Reading the ENY2 surface through a minibinder

The binder covers a mostly helical surface of ENY2, a transcription and mRNA export factor, here from Hymenolepididae. The site mixes nonpolar and basic side chains and takes in a loop between helices.

Target sequence: MSTASQDCARVRKYLHEQLIATGERDRLKELLRTRLLECGWREDLKTHCNELITKRGLTYVTVNDLVTELTPIARKNIPDFVKKELVDAIRNFLPKDACGNGDDNN

Starting 68-residue binder: MSEMDRLVEKAKTNPKAFELLIKFLSWRKKDHVFNEILGESYDAEKKREMIADFLEKYGDELKEVLNQ

Modelled complex:
Amino acid sequence: MSTASQDCARVRKYLHEQLIATGERDRLKELLRTRLLECGWREDLKTHCNELITKRGLTYVTVNDLVTELTPIARKNIPDFVKKELVDAIRNFLPKDACGNGDDNN
Amino acid sequence: MSEMDRLVEKAKTNPKAFELLIKFLSWRKKDHVFNEILGESYDAEKKREMIADFLEKYGDELKEVLNQ
């Protein structure tokens, strides 16, 4: 969908600017944080992070080291319903036939 | 050693530091996922903004924990 990809990029930029201008971006980020907490993602993160820190207790560990090692676990654990909720909220700022959700090749 | 790297060292033995570290990692993850949903890369500029936002909200707590 390379032609639609360029049109989607323009729509995404407009969407981003509107989300920021209206304050919705901040609201959606906070909603995401709350949903991640409610679904147990933070507790799962705590378990894995504790394992990594304990394993490396004799070795200097940076934040970047933790992020790199935790990324596969964190990516796997995001429930689809959380992503769907955010996508649905974002669609309120898009016409039905816009980028990613419309099949029109404008 | 950056303040966030100092936090990791403190988190090995200090429960408050560990909880703050988890808050940071959770904060970063939500920001990454939000950018992913918008179809945007999570580049260095976005990460810098994320850190600045985190420090605006939790900077006092971070200073307190690092001084324990």

Every structure and outcome here is computed, and none has been confirmed by experiment. Each variant is compared with the parent sequence, the best design up to that point. Swaps always refer to the binder.

1. Problem: Is the L21R+I22L+G39H variant predicted to lose affinity for the target? Solution: Yes, by a lot, so the parent stays. In the parent's second helix, L21 touches target L66 and I22 lies against target R42, L45, K46 and C49, while loop residue G39 only grazes the target. The variant cannot be placed reliably, so its contacts are unknown. Putting a charge against a leucine is a plausible cost, but the swaps cannot be separated.

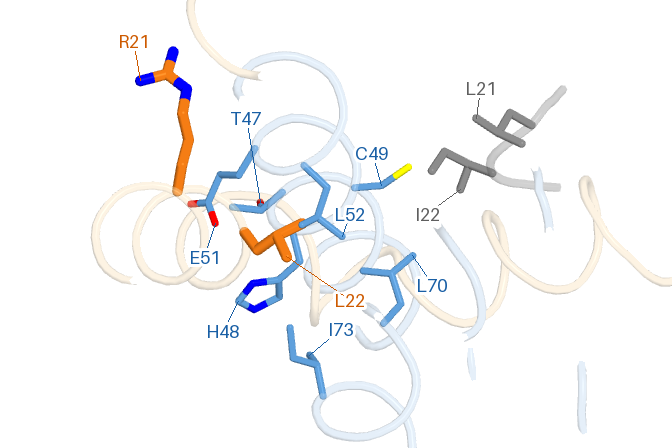
L21R and I22L, laid onto the parent's pose near target C49, L52 and L70, with old side chains gray, new ones orange and target residues blue. Throughout, dashed lines are the polar contacts of just the one model drawn; the text follows the consensus of the predictions, so the two can differ.

2. Problem: Relative to the parent sequence, would K30E be expected to raise or lower binding? Solution: Raise it, most likely, and this variant becomes the parent. In the second helix, K30 holds a positive charge beside target K29, L32 and R33. Glutamate keeps touching L32 and R33 and forms a salt bridge with the arginine. Trading likely repulsion for attraction is the simplest explanation.

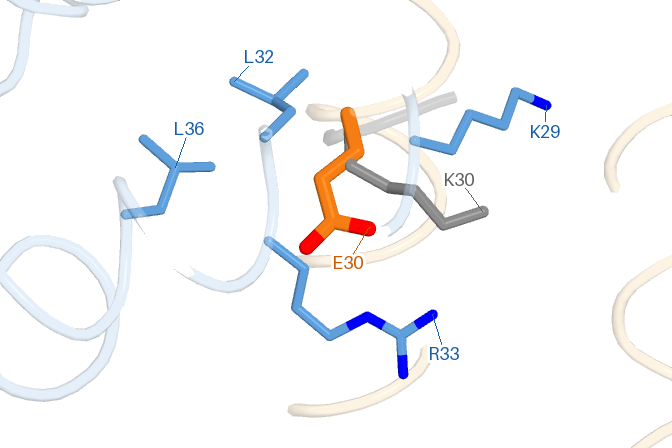
K30E beside target K29, L32, R33 and L36.

3. Problem: Does V8Y+K29D improve predicted binding over the parent? Solution: No, it declines, and both swaps are dropped. In the first helix, Y8 keeps the valine's contacts with target V61, V63 and L66 and adds a backbone hydrogen bond to V61. Position 29 gives up target I78 but gains T71, A74 and a salt bridge with R75. However, binder M4 and D5 lose their hold on target T62 and V63, suggesting that the larger ring displaces its neighbors.

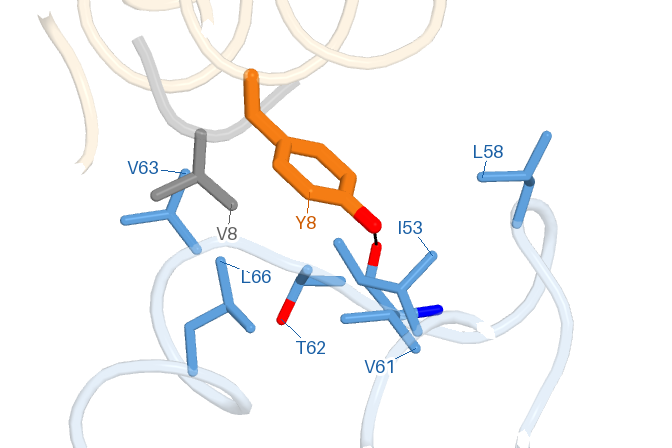
V8Y among target V61, T62, V63 and L66.

4. Problem: How would A11L+E19P+K46N change the modelled interaction? Solution: It would weaken it, so the parent stands. L11 reaches target L58, but neighboring binder K12 loses target I53 and its hydrogen bonds to the target loop. P19 gives up the glutamate's salt bridges with target R42 and K46, and proline may also strain the second helix. Binder position 46, in the third helix, hardly meets the target either way. The blame could be shared.

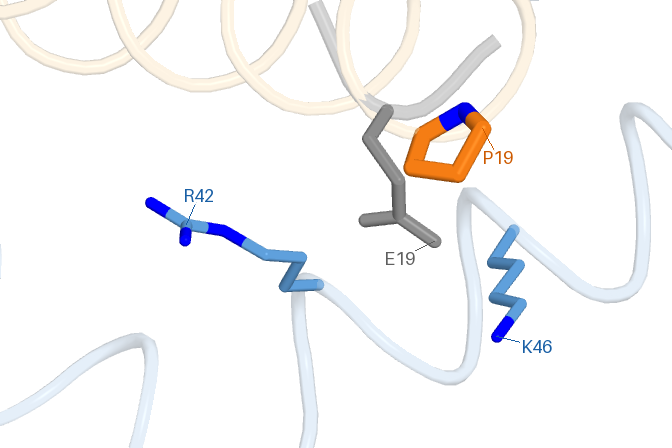
E19P near target R42 and K46.

5. Problem: Does V8F+S26E strengthen predicted binding? Solution: No, it gets weaker, and neither swap is kept. E26 retains the serine's contact with target W41 and adds a salt bridge with R42, while F8 adds target T62 to the valine's partners. Yet binder D5 again loses T62 and its hydrogen bond to the target V63 backbone. The recurrence points toward bulk at position 8, though E26 may contribute.

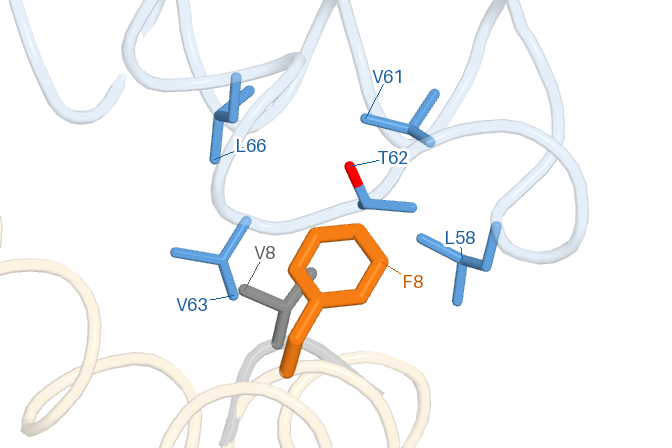
V8F against target L58, V61, T62, V63 and L66.

6. Problem: If E9Q were adopted, would it be worth keeping for binding? Solution: Not especially; predicted binding barely changes, and the parent stays. E9, in the first helix, only brushes the target loop. Glutamine touches target Y60 and hydrogen bonds to the V61 backbone. Contacts slip elsewhere, including binder I22 with target L45, which may offset the gain.

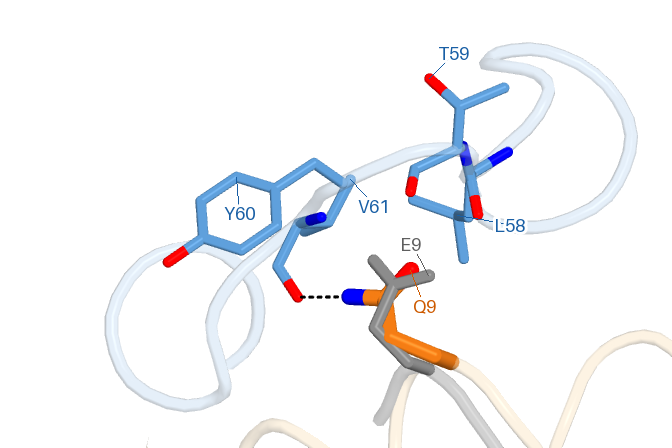
E9Q beside target T59, Y60 and V61.

7. Problem: Does the E40D variant lose affinity in the prediction? Solution: No, it is about the same, and the parent is retained. Loop residue E40 touches target H16 and forms a salt bridge with R12. The shorter aspartate loses that bridge but hydrogen bonds to H16, apparently an even trade.

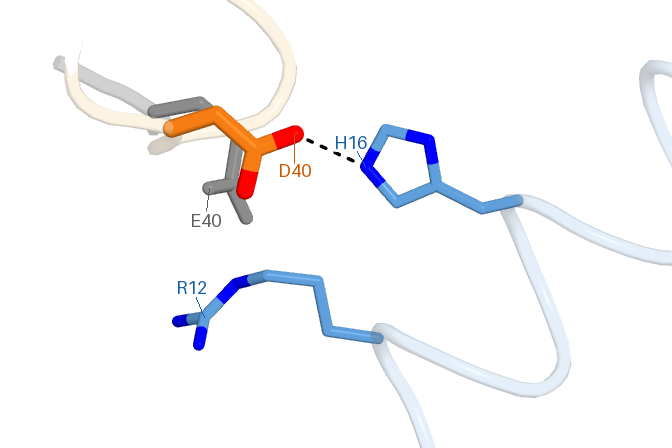
E40D near target R12 and H16.

8. Problem: Would K29L+E36D be expected to raise or lower binding? Solution: Raise it, most likely, making this the new parent. Binder K29 touches target W41 and I78, whereas leucine nestles among W41, L45, L70, T71 and A74, a largely nonpolar pocket that should suit an uncharged chain. Farther along the second helix, E36 has no lasting partner, but D36 forms a salt bridge with target R75. Either swap, or both, could supply the gain.

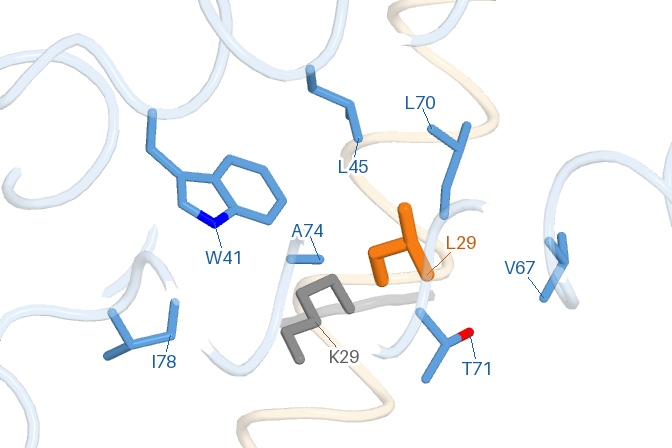
K29L among target W41, L45, L70, T71 and A74.

9. Problem: Compared with the parent, does E30D+F34A have better predicted binding? Solution: No, it falls steeply, and the pair is discarded. D30 keeps the glutamate's contacts with target R33 and W41 and makes a salt bridge with R33. Second-helix F34 spans target R25, L28, K29, L32 and L86, while alanine scarcely reaches K29 and L32. Losing the ring's broad nonpolar contact is the likelier cause.

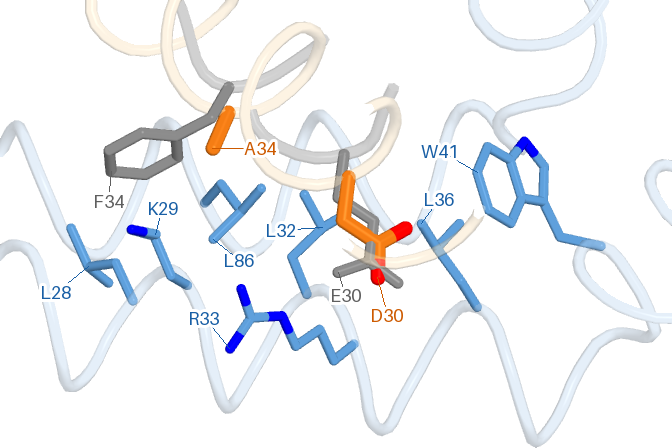
E30D and F34A near target L28, L32, R33, W41 and L86.

10. Problem: How would D5T+I22V+F34K change the predicted interaction? Solution: It would weaken it greatly, so the parent remains. T5 loses the aspartate's contact with target T62 and its hydrogen bond to V63, while V22 still touches target K46 and C49. K34 retains only target L32 from the ring's partners and brings a positive charge near R33. The changes at both 5 and 34 look costly.

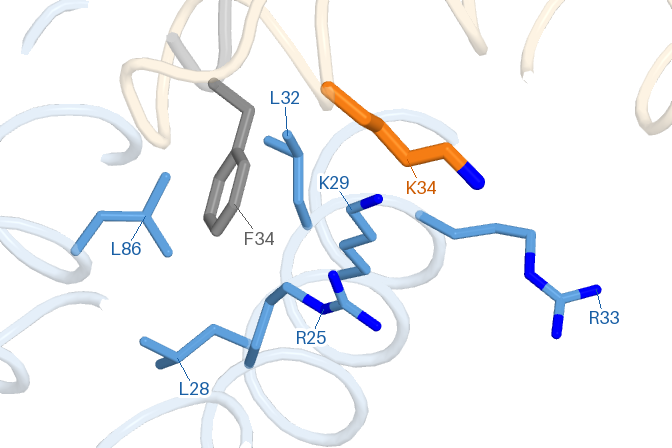
F34K among target R25, L28, L32, R33 and L86.

11. Problem: Is K12L+V33R predicted to strengthen binding? Solution: No, binding gets much weaker, and both swaps are set aside. In the first helix, L12 still touches target I53 but cannot make the lysine's hydrogen bonds to the backbone of G57 and T59. In the second, R33 keeps the valine's contacts with target R75 and I78 but sits near target K83. Lost hydrogen bonds and charge repulsion may both matter.

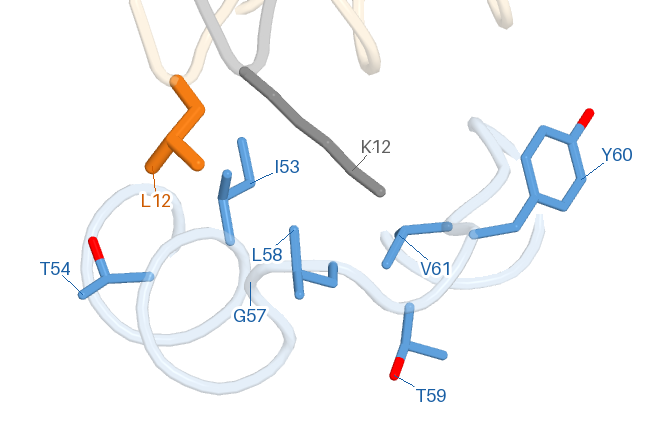
K12L beside target I53, G57 and T59.

12. Problem: Would L29P be worth keeping for binding? Solution: No, predicted binding drops sharply, and leucine stays. Proline holds on to target W41 but leaves L45, L70, T71 and A74, meeting R33 and L36 in a shifted pose. This lone swap shows how sensitive the position is, probably because proline both vacates the pocket and disrupts the helix's hydrogen bonding.

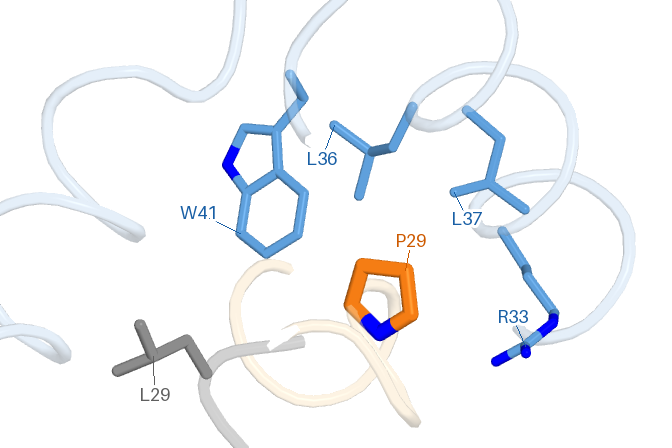
L29P near target R33, L36 and W41, with the old binder laid onto the new pose.

13. Problem: Is V8F on its own predicted to lose affinity? Solution: Yes, heavily, so valine is retained. The ring gains target L58 and T62 but loses L66, and binder M1, M4 and D5 come away from target Y60, V63 and T62, respectively. With no accompanying swap, this supports the inference that an aromatic ring at position 8 unseats the start of the first helix.

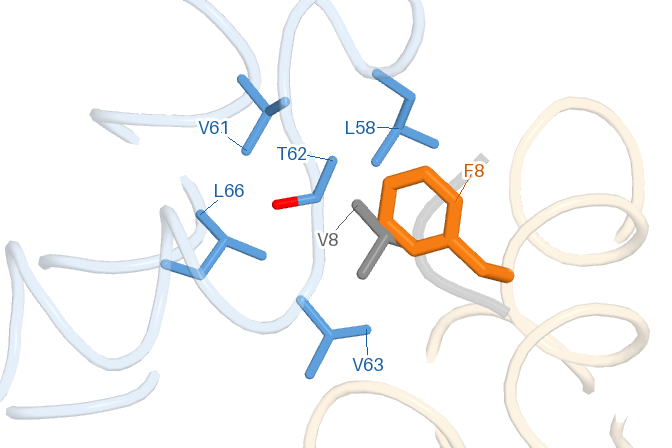
V8F near target L58, V61, T62, V63 and L66.

14. Problem: Would L25R+R28K be expected to raise or lower binding? Solution: Lower it considerably, and the parent carries on. In the second helix, L25 touches target L66 and R28 touches V67. The new R25 meets V67 instead of L66, K28 finds no stable partner, and the start of the first helix loses contacts too. Arginine at 25 probably fits this nonpolar patch poorly, though neither swap is tested alone.

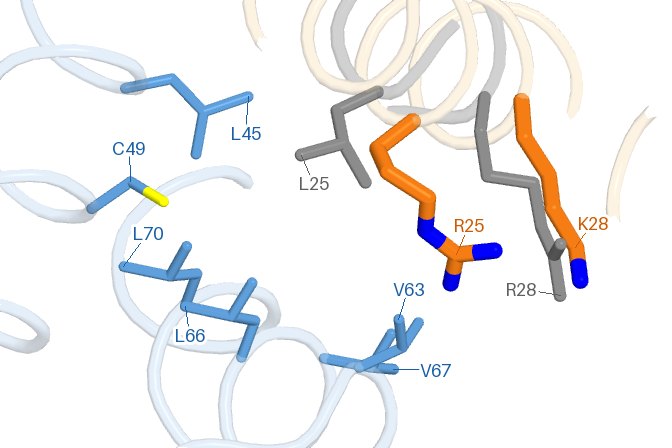
L25R and R28K near target V63, L66, V67 and L70.

15. Problem: Does E9Q+F18R+S26L show improved binding in the prediction? Solution: Yes, and it becomes the parent. Q9 again hydrogen bonds to the target V61 backbone. In the second helix, L26 makes a nonpolar contact with target L45, which serine hardly reaches, while R18 keeps only I53 of the phenylalanine's partners, losing target K46 and N50. E9Q alone was neutral in an earlier parent, so L26 is a reasonable candidate, but the contacts do not settle the credit.

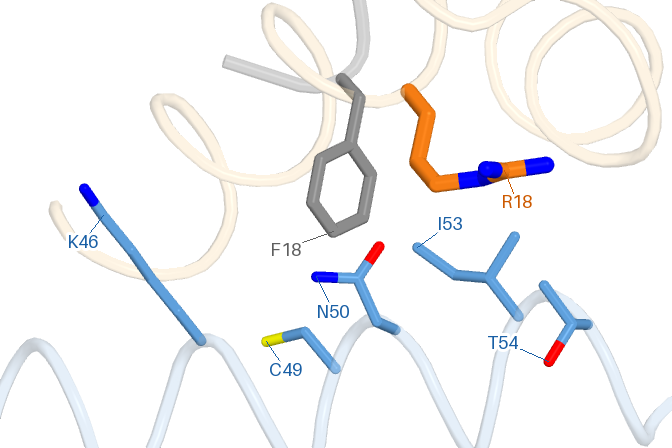
F18R beside target K46, N50 and I53.

16. Problem: How would I22T+L29Y+E40W change the modelled interaction? Solution: It would weaken it severely, and none of the swaps is kept. T22 holds target K46 but loses C49. Y29 keeps the leucine's partners and adds hydrogen bonds to target V67 and T71. W40 touches target H16 and L19, giving up the glutamate's hydrogen bond to H16 and salt bridge with R25. Binder M4 and L25 also lose contacts, so the new bonds apparently fail to cover the combined losses.

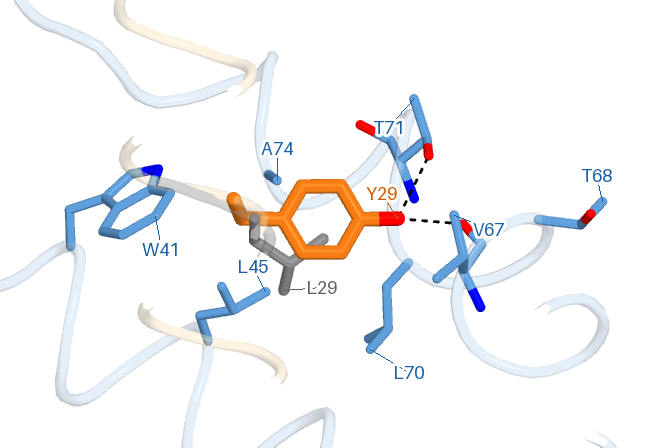
L29Y among target W41, L45, V67, L70, T71 and A74.

The best design overall is variant 15, which carries E9Q+F18R+S26L+K29L+K30E+E36D. It is predicted to bind far better than the starting binder, with a confidently modelled interface.

Final sequence: MSEMDRLVQKAKTNPKARELLIKFLLWRLEDHVFNDILGESYDAEKKREMIADFLEKYGDELKEVLNQ

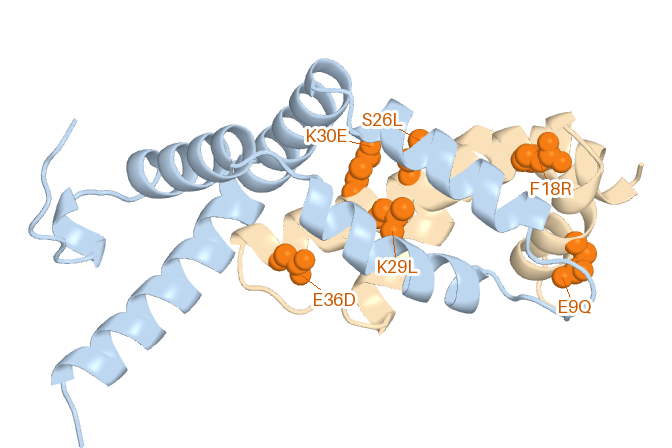
The final complex, with the target pale blue, the binder pale orange and side chains that differ from the start as orange spheres.

For this target, the predictions favor nonpolar side chains sized to their sites: a compact valine at binder position 8 against target V61, V63 and L66, leucine at 29 in the pocket beside target W41, and phenylalanine at 34 across target L28, L32 and L86. Binder L21, I22, L25 and L26 extend that contact, although their support comes only from combined swaps.

Around this core, the predictions favor acids facing the target's basic residues, most clearly binder E30 near target R33. Binder D36 pairs with target R75, position 40 accepts either acid, and D5 holds the target V63 backbone. They disfavor an aromatic ring at 8, proline at 29 and lysine at 30. More tentatively, they argue against removing the ring at 34 or placing arginine at 21, 25 or 33. A new contact is best judged alongside whatever the rest of the binder gives up to make it.